Interviewer: The target is bacterial shikimate kinase: MDERRVLILGNSGSGKTTAARTLGLPHLGLDTVAWTEPGVRAPLAESHEAIQDFHSTHPSWVMDGSYAGLAEMATPLCTEFWFLNPGVDACLAHCRQRPWEPEKYDSPEAQDERLAFLLNWVRSYDTREDEYGLAAHRALFERFGGSKREVTASGAAPPDQAASG

The starting minibinder is: MKRAEVSVKWEKDKAYVRLILGENKIVDFVVEIKKGLAVIYKDEDSEEPIAEIPPNGKPVDVNVDGEIIKIVLIPSESEDYITKVYEYEE

Folding the sequences together gives this model.
């Protein structure tokens, strides 16, 4: 059958990872190639090489991310571009539903402090002027000329309904 | 604007950051997450923060030992880390 290469873009909490998982394709999370080490941003050329290497070794794939600069590197390679934009309130709700993760944190209180920071980041999506904000995501989506769709919580079918028809 | 070479040592709720600027200049500081903000201290013995930065994607200029460091805070979903981009001017 035809090769399928899906790029998924959206805010933290927008459902990108879930949507990617449901495709059942080889998956590259773009955030995993954005850093050489925790807290140390990879040079863009290294991120670009990692994206190209994944593409060259997998005829079909899904890539997801929130960083428009990295997502743009995948746009010449993808066959479909999905923008998950369910709205900031939905993203916040998804982030708040995270279970207790004792493998990552010493206590639920430590996790709550990190969650508060993430919620502030997620909340600012509509007003940010960086490559993670709505404006950057919208601009990349609008200028993409291939097969694309925007998924919203209020106006579109849920991702599984949209995928089925 | 130049991007600093960065070394970060993580301890759960704190990050010990070393920036290597041009000509072997070194700037150290500590970052701690408190009340949804990144709080920056000169060192771990300091009681007063030198900056409190929200994660809203806007660059913030912070003076550390006479060096103006531009800090942008970006959470990493995949690593659950607070991610920073550090730039400086000579």
């Amino acid at each position: 059958m035809d090769e399928r290469r899906v790029l998924i873009l959206g805010n933290s909490g927008s459902g990108k990872t879930t949507a990617a998982r449901t495709l059942g394709l080889p998956h590259l999370g773009l955030d995993t190639v954005a850093w050489t080490e925790p807290g140390v941003r990879a040079p863009l050329a290294e991120s670009h090489e990692a994206i190209q290497d994944f593409h060259s070794t997998h005829p079909s794939w899904v890539m997801d991310g929130s960083y428009a600069g990295l997502a743009e590197m995948a746009t010449p390679l993808c066959t479909e571009f999905w923008f998950l934009n369910p709205g900031v309130d939905a993203c916040l709700a998804h982030c708040r539903q995270r279970p207790w993760e004792p493998e990552k944190y010493d206590s639920p209180e430590a996790q709550d402090e990190r969650l508060a920071f993430l919620l502030n980041w997620v909340r600012s999506y509509d007003t940010r002027e960086d490559e993670y904000g709505l404006a950057a995501h919208r601009a990349l989506f609008e200028r993409f000329g291939g097969s694309k769709r925007e998924v919203t919580a209020s106006g579109a079918a849920p991702p599984d309904q949209a995928a089925s028809g | 604007m130049k991007r600093a070479e960065v070394s970060v040592k993580w301890e759960k709720d704190k990050a010990y950051v070393r920036l290597i600027l041009g000509e072997n200049k070194i700037v150290d500081f500590v970052v701690e997450i408190k009340k949804g903000l990144a709080v920056i201290y000169k060192d771990e013995d300091s009681e007063e923060p030198i900056a409190e930065i929200p994660p809203n994607g806007k660059p913030v200029d912070v003076n550390v030992d006479g060096e103006i460091i531009k800090i942008v805070l970006i959470p990493s979903e995949s690593e659950d880390y607070i991610t920073k981009v550090y730039e400086y001017e000579e």

Designer: All the structures and binding outcomes here are computed predictions, with no experiments behind them.

Interviewer: What happens to binding if the first mutant combines Leu37→Met and Tyr81→Asp?

Designer: Nothing much; predicted binding is roughly unchanged. The binder's strand residue 37 only grazes the target's Phe117, as either leucine or methionine. In a binder loop, Tyr81 rests against the target's Pro38, whereas Asp81 forms a salt bridge with the target's Arg114. One contact may compensate for the other, though the paired edits can't be judged separately. The starting design remains the running best.

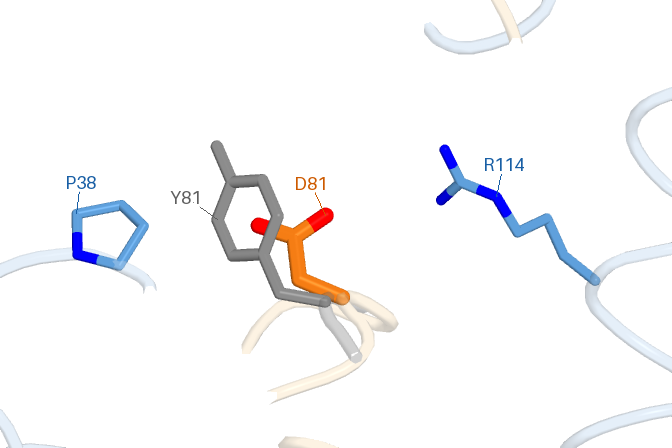
Tyr81→Asp near the target's Pro38 and Arg114, with the old side chain gray, the new one orange and target residues blue. Only one of the repeated predictions is pictured each time, with dashes for its possible hydrogen bonds; the discussion ignores those that don't recur across predictions.

Interviewer: Is it true that Pro55→Arg would leave binding unaffected?

Designer: No, predicted binding drops sharply. The binder's Pro55 sits in a loop, nestled against Phe117, Asn120 and Trp121 on a target helix. With arginine, no reliable bound arrangement emerges. A compact, rigid ring probably suits this largely aromatic surface better than a long, charged chain. Proline stays.

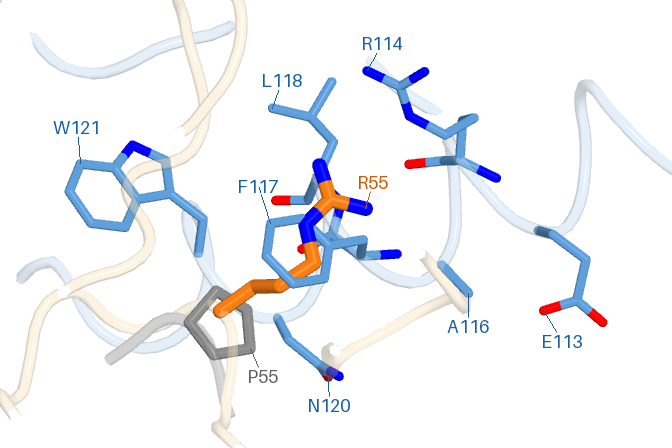
Pro55→Arg, overlaid on the earlier pose, near the target's Phe117, Asn120 and Trp121.

Interviewer: Should I expect Asp80→Val to boost binding?

Designer: No, expect a steep decline. Asp80, in a binder loop, lies against the target's Lys104 and forms a salt bridge with it, while making a backbone hydrogen bond to the target's Arg114. The valine mutant can't be placed on the target with confidence. Removing the charge would relieve possible repulsion from the target's Glu101, but the salt bridge seems to matter more. We keep aspartate.

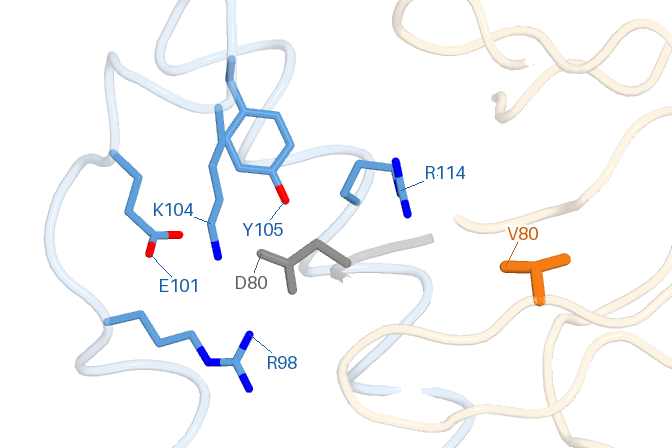
Asp80→Val, overlaid on the earlier pose, among the target's Arg98, Glu101, Lys104, Tyr105 and Arg114.

Interviewer: What happens if we go with Pro75→Gln?

Designer: Predicted binding improves greatly. On this binder strand, proline touches the target's Phe117 and Trp121, while glutamine touches Leu118 and Trp121. Elsewhere, the binder's Pro55 gains a backbone hydrogen bond to the target's Arg128, and the binder's Glu77 shifts its packing from the target's Ser12 to Asp31. Proline restricts the backbone and lacks an amide hydrogen, so replacing it may let the strand settle into a better fit. This mutant becomes the running best.

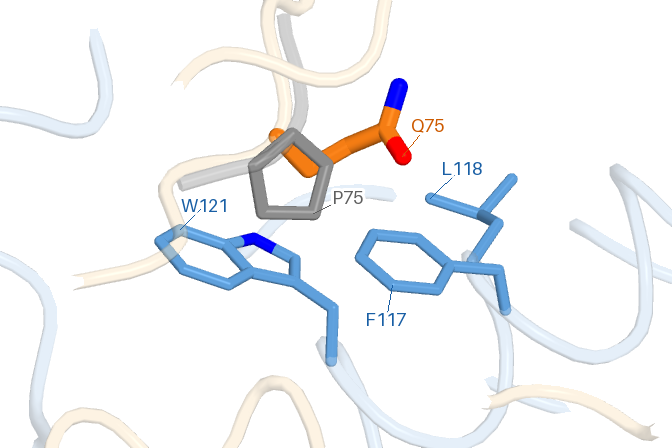
Pro75→Gln beside the target's Phe117, Leu118 and Trp121.

Interviewer: Would Glu79→Leu leave binding as it is?

Designer: No, it is predicted to fall a long way. The binder's Glu79 is a loop residue with no consistent target contact, yet the leucine mutant has no dependable docked position. The contacts don't explain this. Perhaps the loop needs a water-friendly residue here to hold its shape. Glutamate stays.

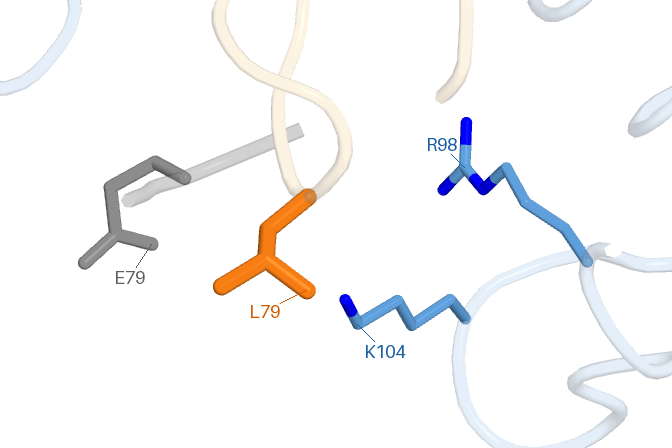
Glu79→Leu, overlaid on the earlier pose, with the target's Arg98 and Lys104.

Interviewer: Is Leu73→Pro likely to strengthen binding?

Designer: No, expect a large decline. The binder's Leu73 leans on the target's Phe117 from a strand, and with proline the modelled complex becomes uncertain. Proline can't donate the backbone hydrogen bond that strands use to pair, so it may distort this stretch. The edit is dropped.

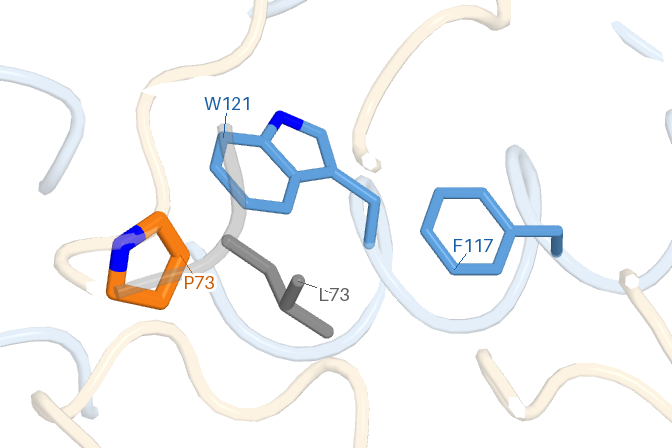
Leu73→Pro near the target's Phe117 and Trp121.

Interviewer: What does Lys35→Gly do to binding?

Designer: Very little, according to the prediction. This binder loop residue hydrogen bonds to the target's Glu113 through its backbone, and glycine does the same. That probably makes the side chain dispensable. With no clear gain, the running best keeps lysine.

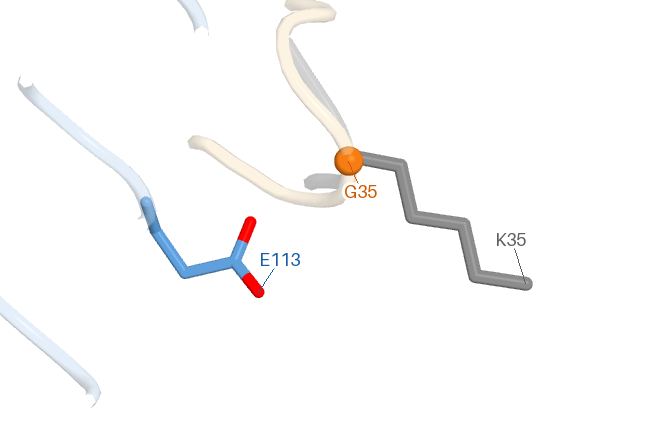
Lys35→Gly beside the target's Glu113.

Interviewer: Is it true that Glu77→Thr would make no difference?

Designer: No, predicted binding weakens. From its binder loop, Glu77 hydrogen bonds to the target's Ser12 and Ser66, forms a salt bridge with Lys16, and meets Asp31 through packing and a backbone hydrogen bond. Threonine keeps that backbone bond and adds another hydrogen bond to Asp31, but loses the rest. It is presumably too short to reach the serines, and it has no charge to pair with the lysine. We retain glutamate.

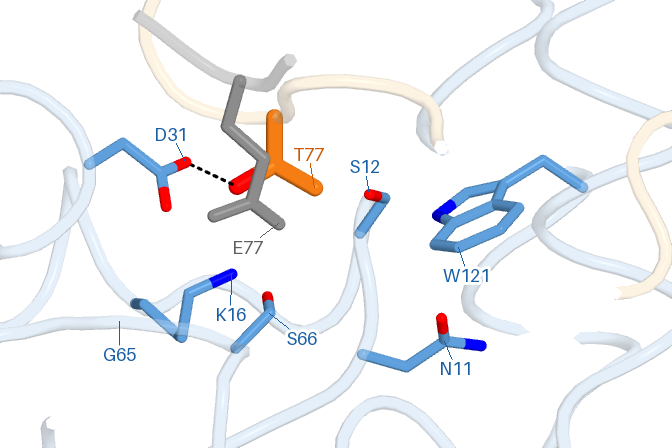
Edit Glu77→Thr among the target's Ser12, Lys16, Asp31 and Ser66.

Interviewer: Should I expect a boost from Thr83→Phe?

Designer: No, expect much weaker binding. Thr83, on a binder strand, fits against Trp35 and Gly39 in a target loop. With phenylalanine, no convincing binding mode is found. An aromatic ring might seem a natural partner for tryptophan, but there is probably too little room for one. Threonine stays.

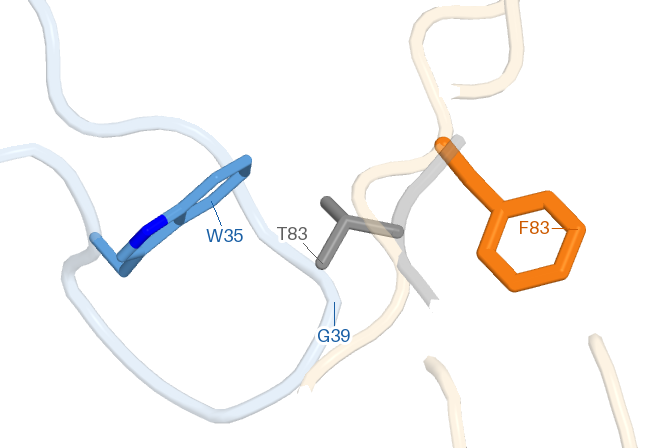
Thr83→Phe, overlaid on the earlier pose, beside the target's Trp35 and Gly39.

Interviewer: What happens if a mutant pairs Pro55→Arg with Ile82→Val?

Designer: Predicted binding gets far weaker. In the running best, Pro55 has its three partners on the target helix and its backbone bond to Arg128, while the binder's strand residue Ile82 lies against the target's Arg114 and Phe117. The double mutant has no trustworthy placement. Arg55 alone had that effect earlier, so it could account for this result, which says little about Val82. Neither edit is kept.

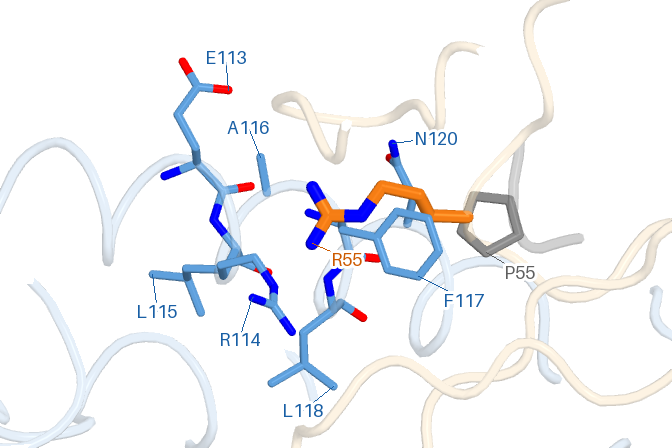
Pro55→Arg, overlaid on the earlier pose, near target residues including Arg114, Phe117 and Asn120.

Interviewer: Would Ile74→Val together with Ile82→Ser leave binding unaffected?

Designer: No, predicted binding rises. Both edits shrink side chains on binder strands. Val74 touches the same target residues as isoleucine did: Trp35, Trp121 and Tyr132. Ser82 still meets the target's Phe117 but no longer presses on Arg114. Less bulk may ease the fit, although the contacts show no obvious gain and this mutant alone can't tell us which edit helps. Both go into the new running best.

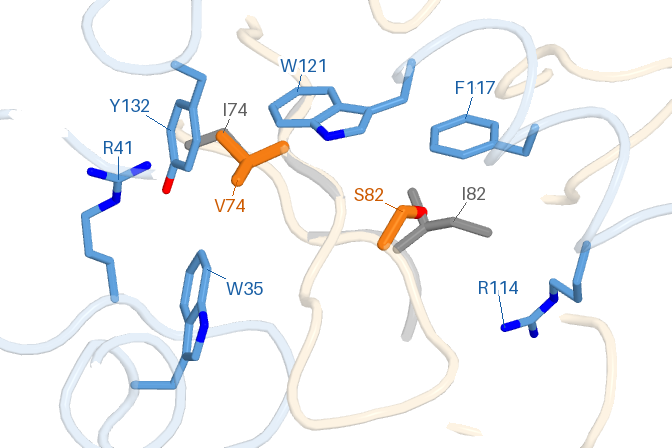
Ile74→Val and Ile82→Ser with the target's Trp35, Arg114, Phe117, Trp121 and Tyr132.

Interviewer: Should I expect Gln75→Pro to boost binding in this background?

Designer: No, expect a large drop. The binder's Gln75 now touches the target's Phe117, Leu118 and Trp121. Proline loses Leu118, and the backbone hydrogen bond between the binder's Pro55 and the target's Arg128 disappears too. That mirrors the earlier gain and suggests an influence beyond the immediate neighbors. Glutamine stays.

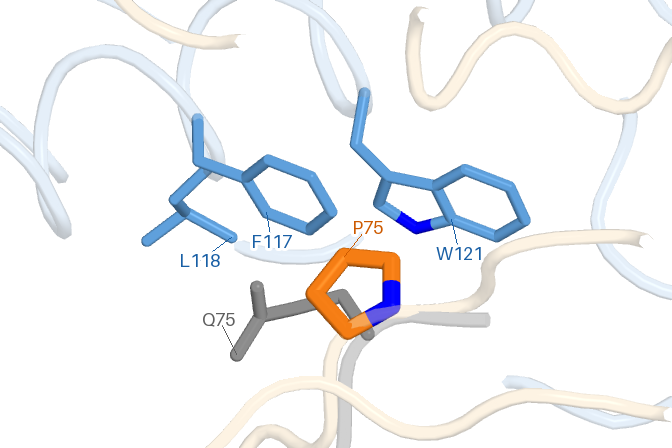
Gln75→Pro beside the target's Phe117, Leu118 and Trp121.

Interviewer: What happens to binding with Leu73→Ala?

Designer: It is predicted to improve. Alanine still reaches the target's Phe117, and the binder's Trp10 gains a hydrogen bond to the backbone of the target's Pro38. The binder's Glu77 also comes close to the target's Asp64, a like charge, but any cost appears to be outweighed. A smaller side chain may let the partners settle together while preserving the strand, as proline presumably could not. This mutant is now the running best.

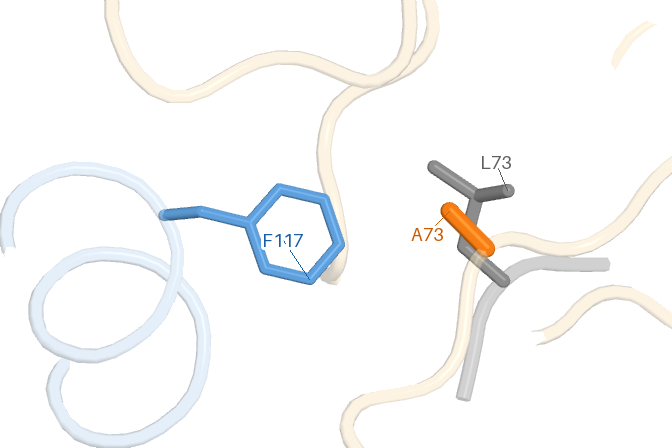
Leu73→Ala against the target's Phe117.

Interviewer: Is it true that Ala73→Pro would leave binding unaffected?

Designer: No, predicted binding plunges. Alanine's contact with the target's Phe117 gives way to a complex that can't be modelled confidently. Since this binder position accepts both leucine and the much smaller alanine, the trouble is likely proline's backbone rather than its size. We keep alanine.

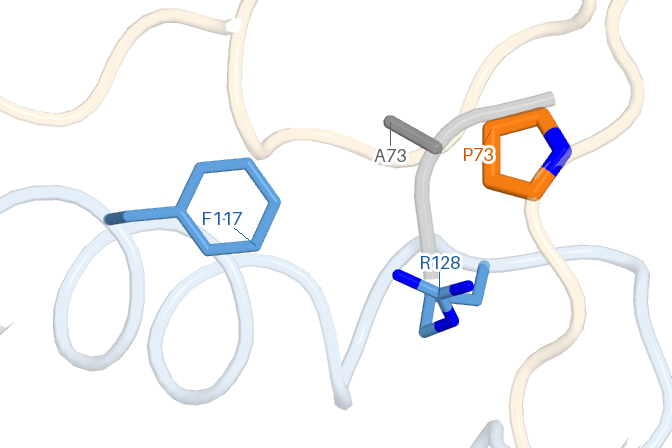
Ala73→Pro, overlaid on the earlier pose, with the target's Phe117 and Arg128.

Interviewer: With Ala73 in place, should I expect Gln75→Pro to help?

Designer: No, expect another steep decline. This time proline keeps all three of glutamine's target partners, including Leu118, so that contact alone can't explain the preference. The losses lie elsewhere: the binder's Pro55 and Glu77 lose backbone hydrogen bonds to the target's Arg128 and Asp31, respectively, and its Val74 leaves the target's Trp35. I infer that proline shifts how the wider surface sits. Glutamine is retained.

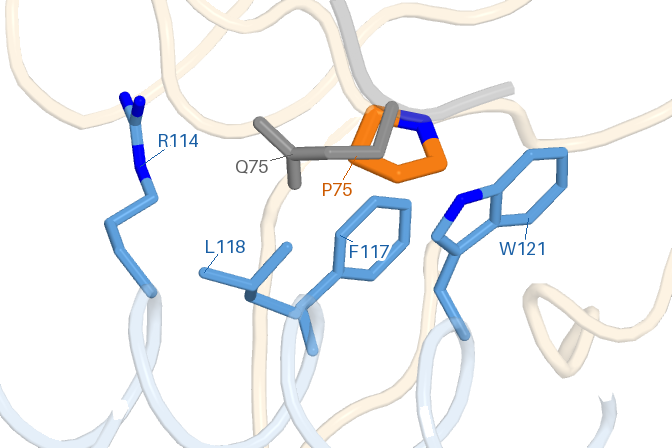
Gln75→Pro among the target's Arg114, Phe117, Leu118 and Trp121.

Interviewer: What happens if we make Lys35→Gly on the current running best?

Designer: Again, predicted binding hardly moves. The backbone hydrogen bond to the target's Glu113 survives, reinforcing the idea that this binder position contributes mainly through its main chain. The running best is unchanged.

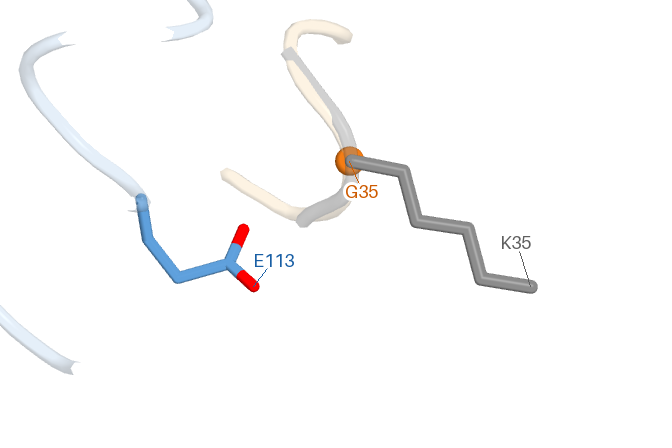
Lys35→Gly next to the target's Glu113.

Interviewer: Would Val74→Ile leave binding unaffected?

Designer: Yes, essentially unaffected in the prediction. Isoleucine keeps the target's Trp121 and Tyr132 but loses Trp35. The binder's Asp80 loses a salt bridge with the target's Arg98, though it also escapes the like charge of Glu101, and the binder's Ser82 leaves the target's Phe117. These shifts have little net effect. That hints that Ser82 drove the earlier paired gain, although position 73 has changed since. Valine stays.

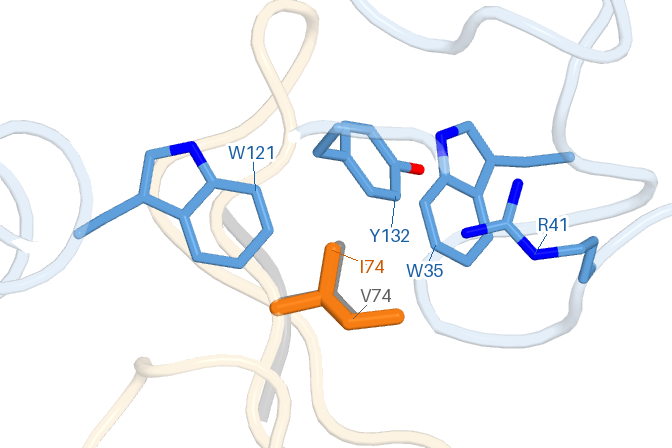
Val74→Ile among the target's Trp35, Arg41, Trp121 and Tyr132.

Interviewer: Which design comes out best overall?

Designer: The one carrying Leu73→Ala, Ile74→Val, Pro75→Gln and Ile82→Ser. It has a confidently modelled interface and is predicted to bind far better than the starting design.

Its sequence is: MKRAEVSVKWEKDKAYVRLILGENKIVDFVVEIKKGLAVIYKDEDSEEPIAEIPPNGKPVDVNVDGEIIKIVAVQSESEDYSTKVYEYEE

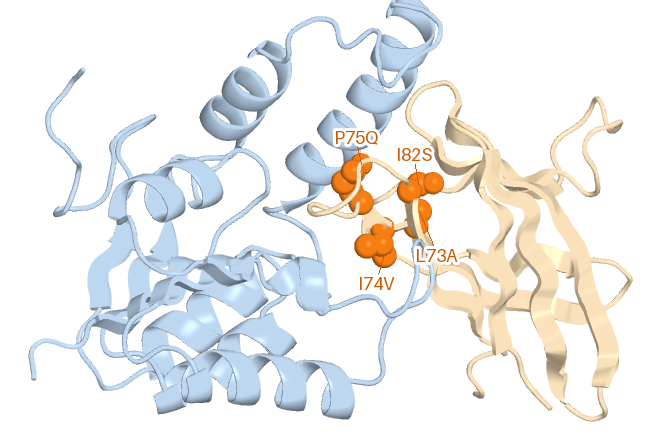
The whole final complex, with the target pale blue, the binder pale orange and the side chains that differ from the start as orange spheres.

Interviewer: So what does this target want from a binder?

Designer: The predictions favor a close fit of mostly compact side chains around the target's Phe117 and Trp121. On the binder, that means proline at 55, alanine at 73, valine or isoleucine at 74, and probably serine at 82, with glutamine strongly preferred to proline at 75. A modest threonine at 83 suits the target's Trp35 and Gly39.

They also favor an acidic binder loop. Glu77 reaches the target's Ser12, Lys16 and Ser66, while Asp80 pairs with a basic target residue, Lys104 at the start and Arg98 in the final design. Between them, the binder's Ser78 hydrogen bonds to the target's Asp31, as does its Ser76, though neither is varied here. Binder position 35 seems to need only its backbone.

The predictions argue against proline in the binder strand at 73 or 75, arginine at 55, a bulky ring at 83, a short neutral side chain at 77, and hydrophobic replacements for the acids at 79 and 80.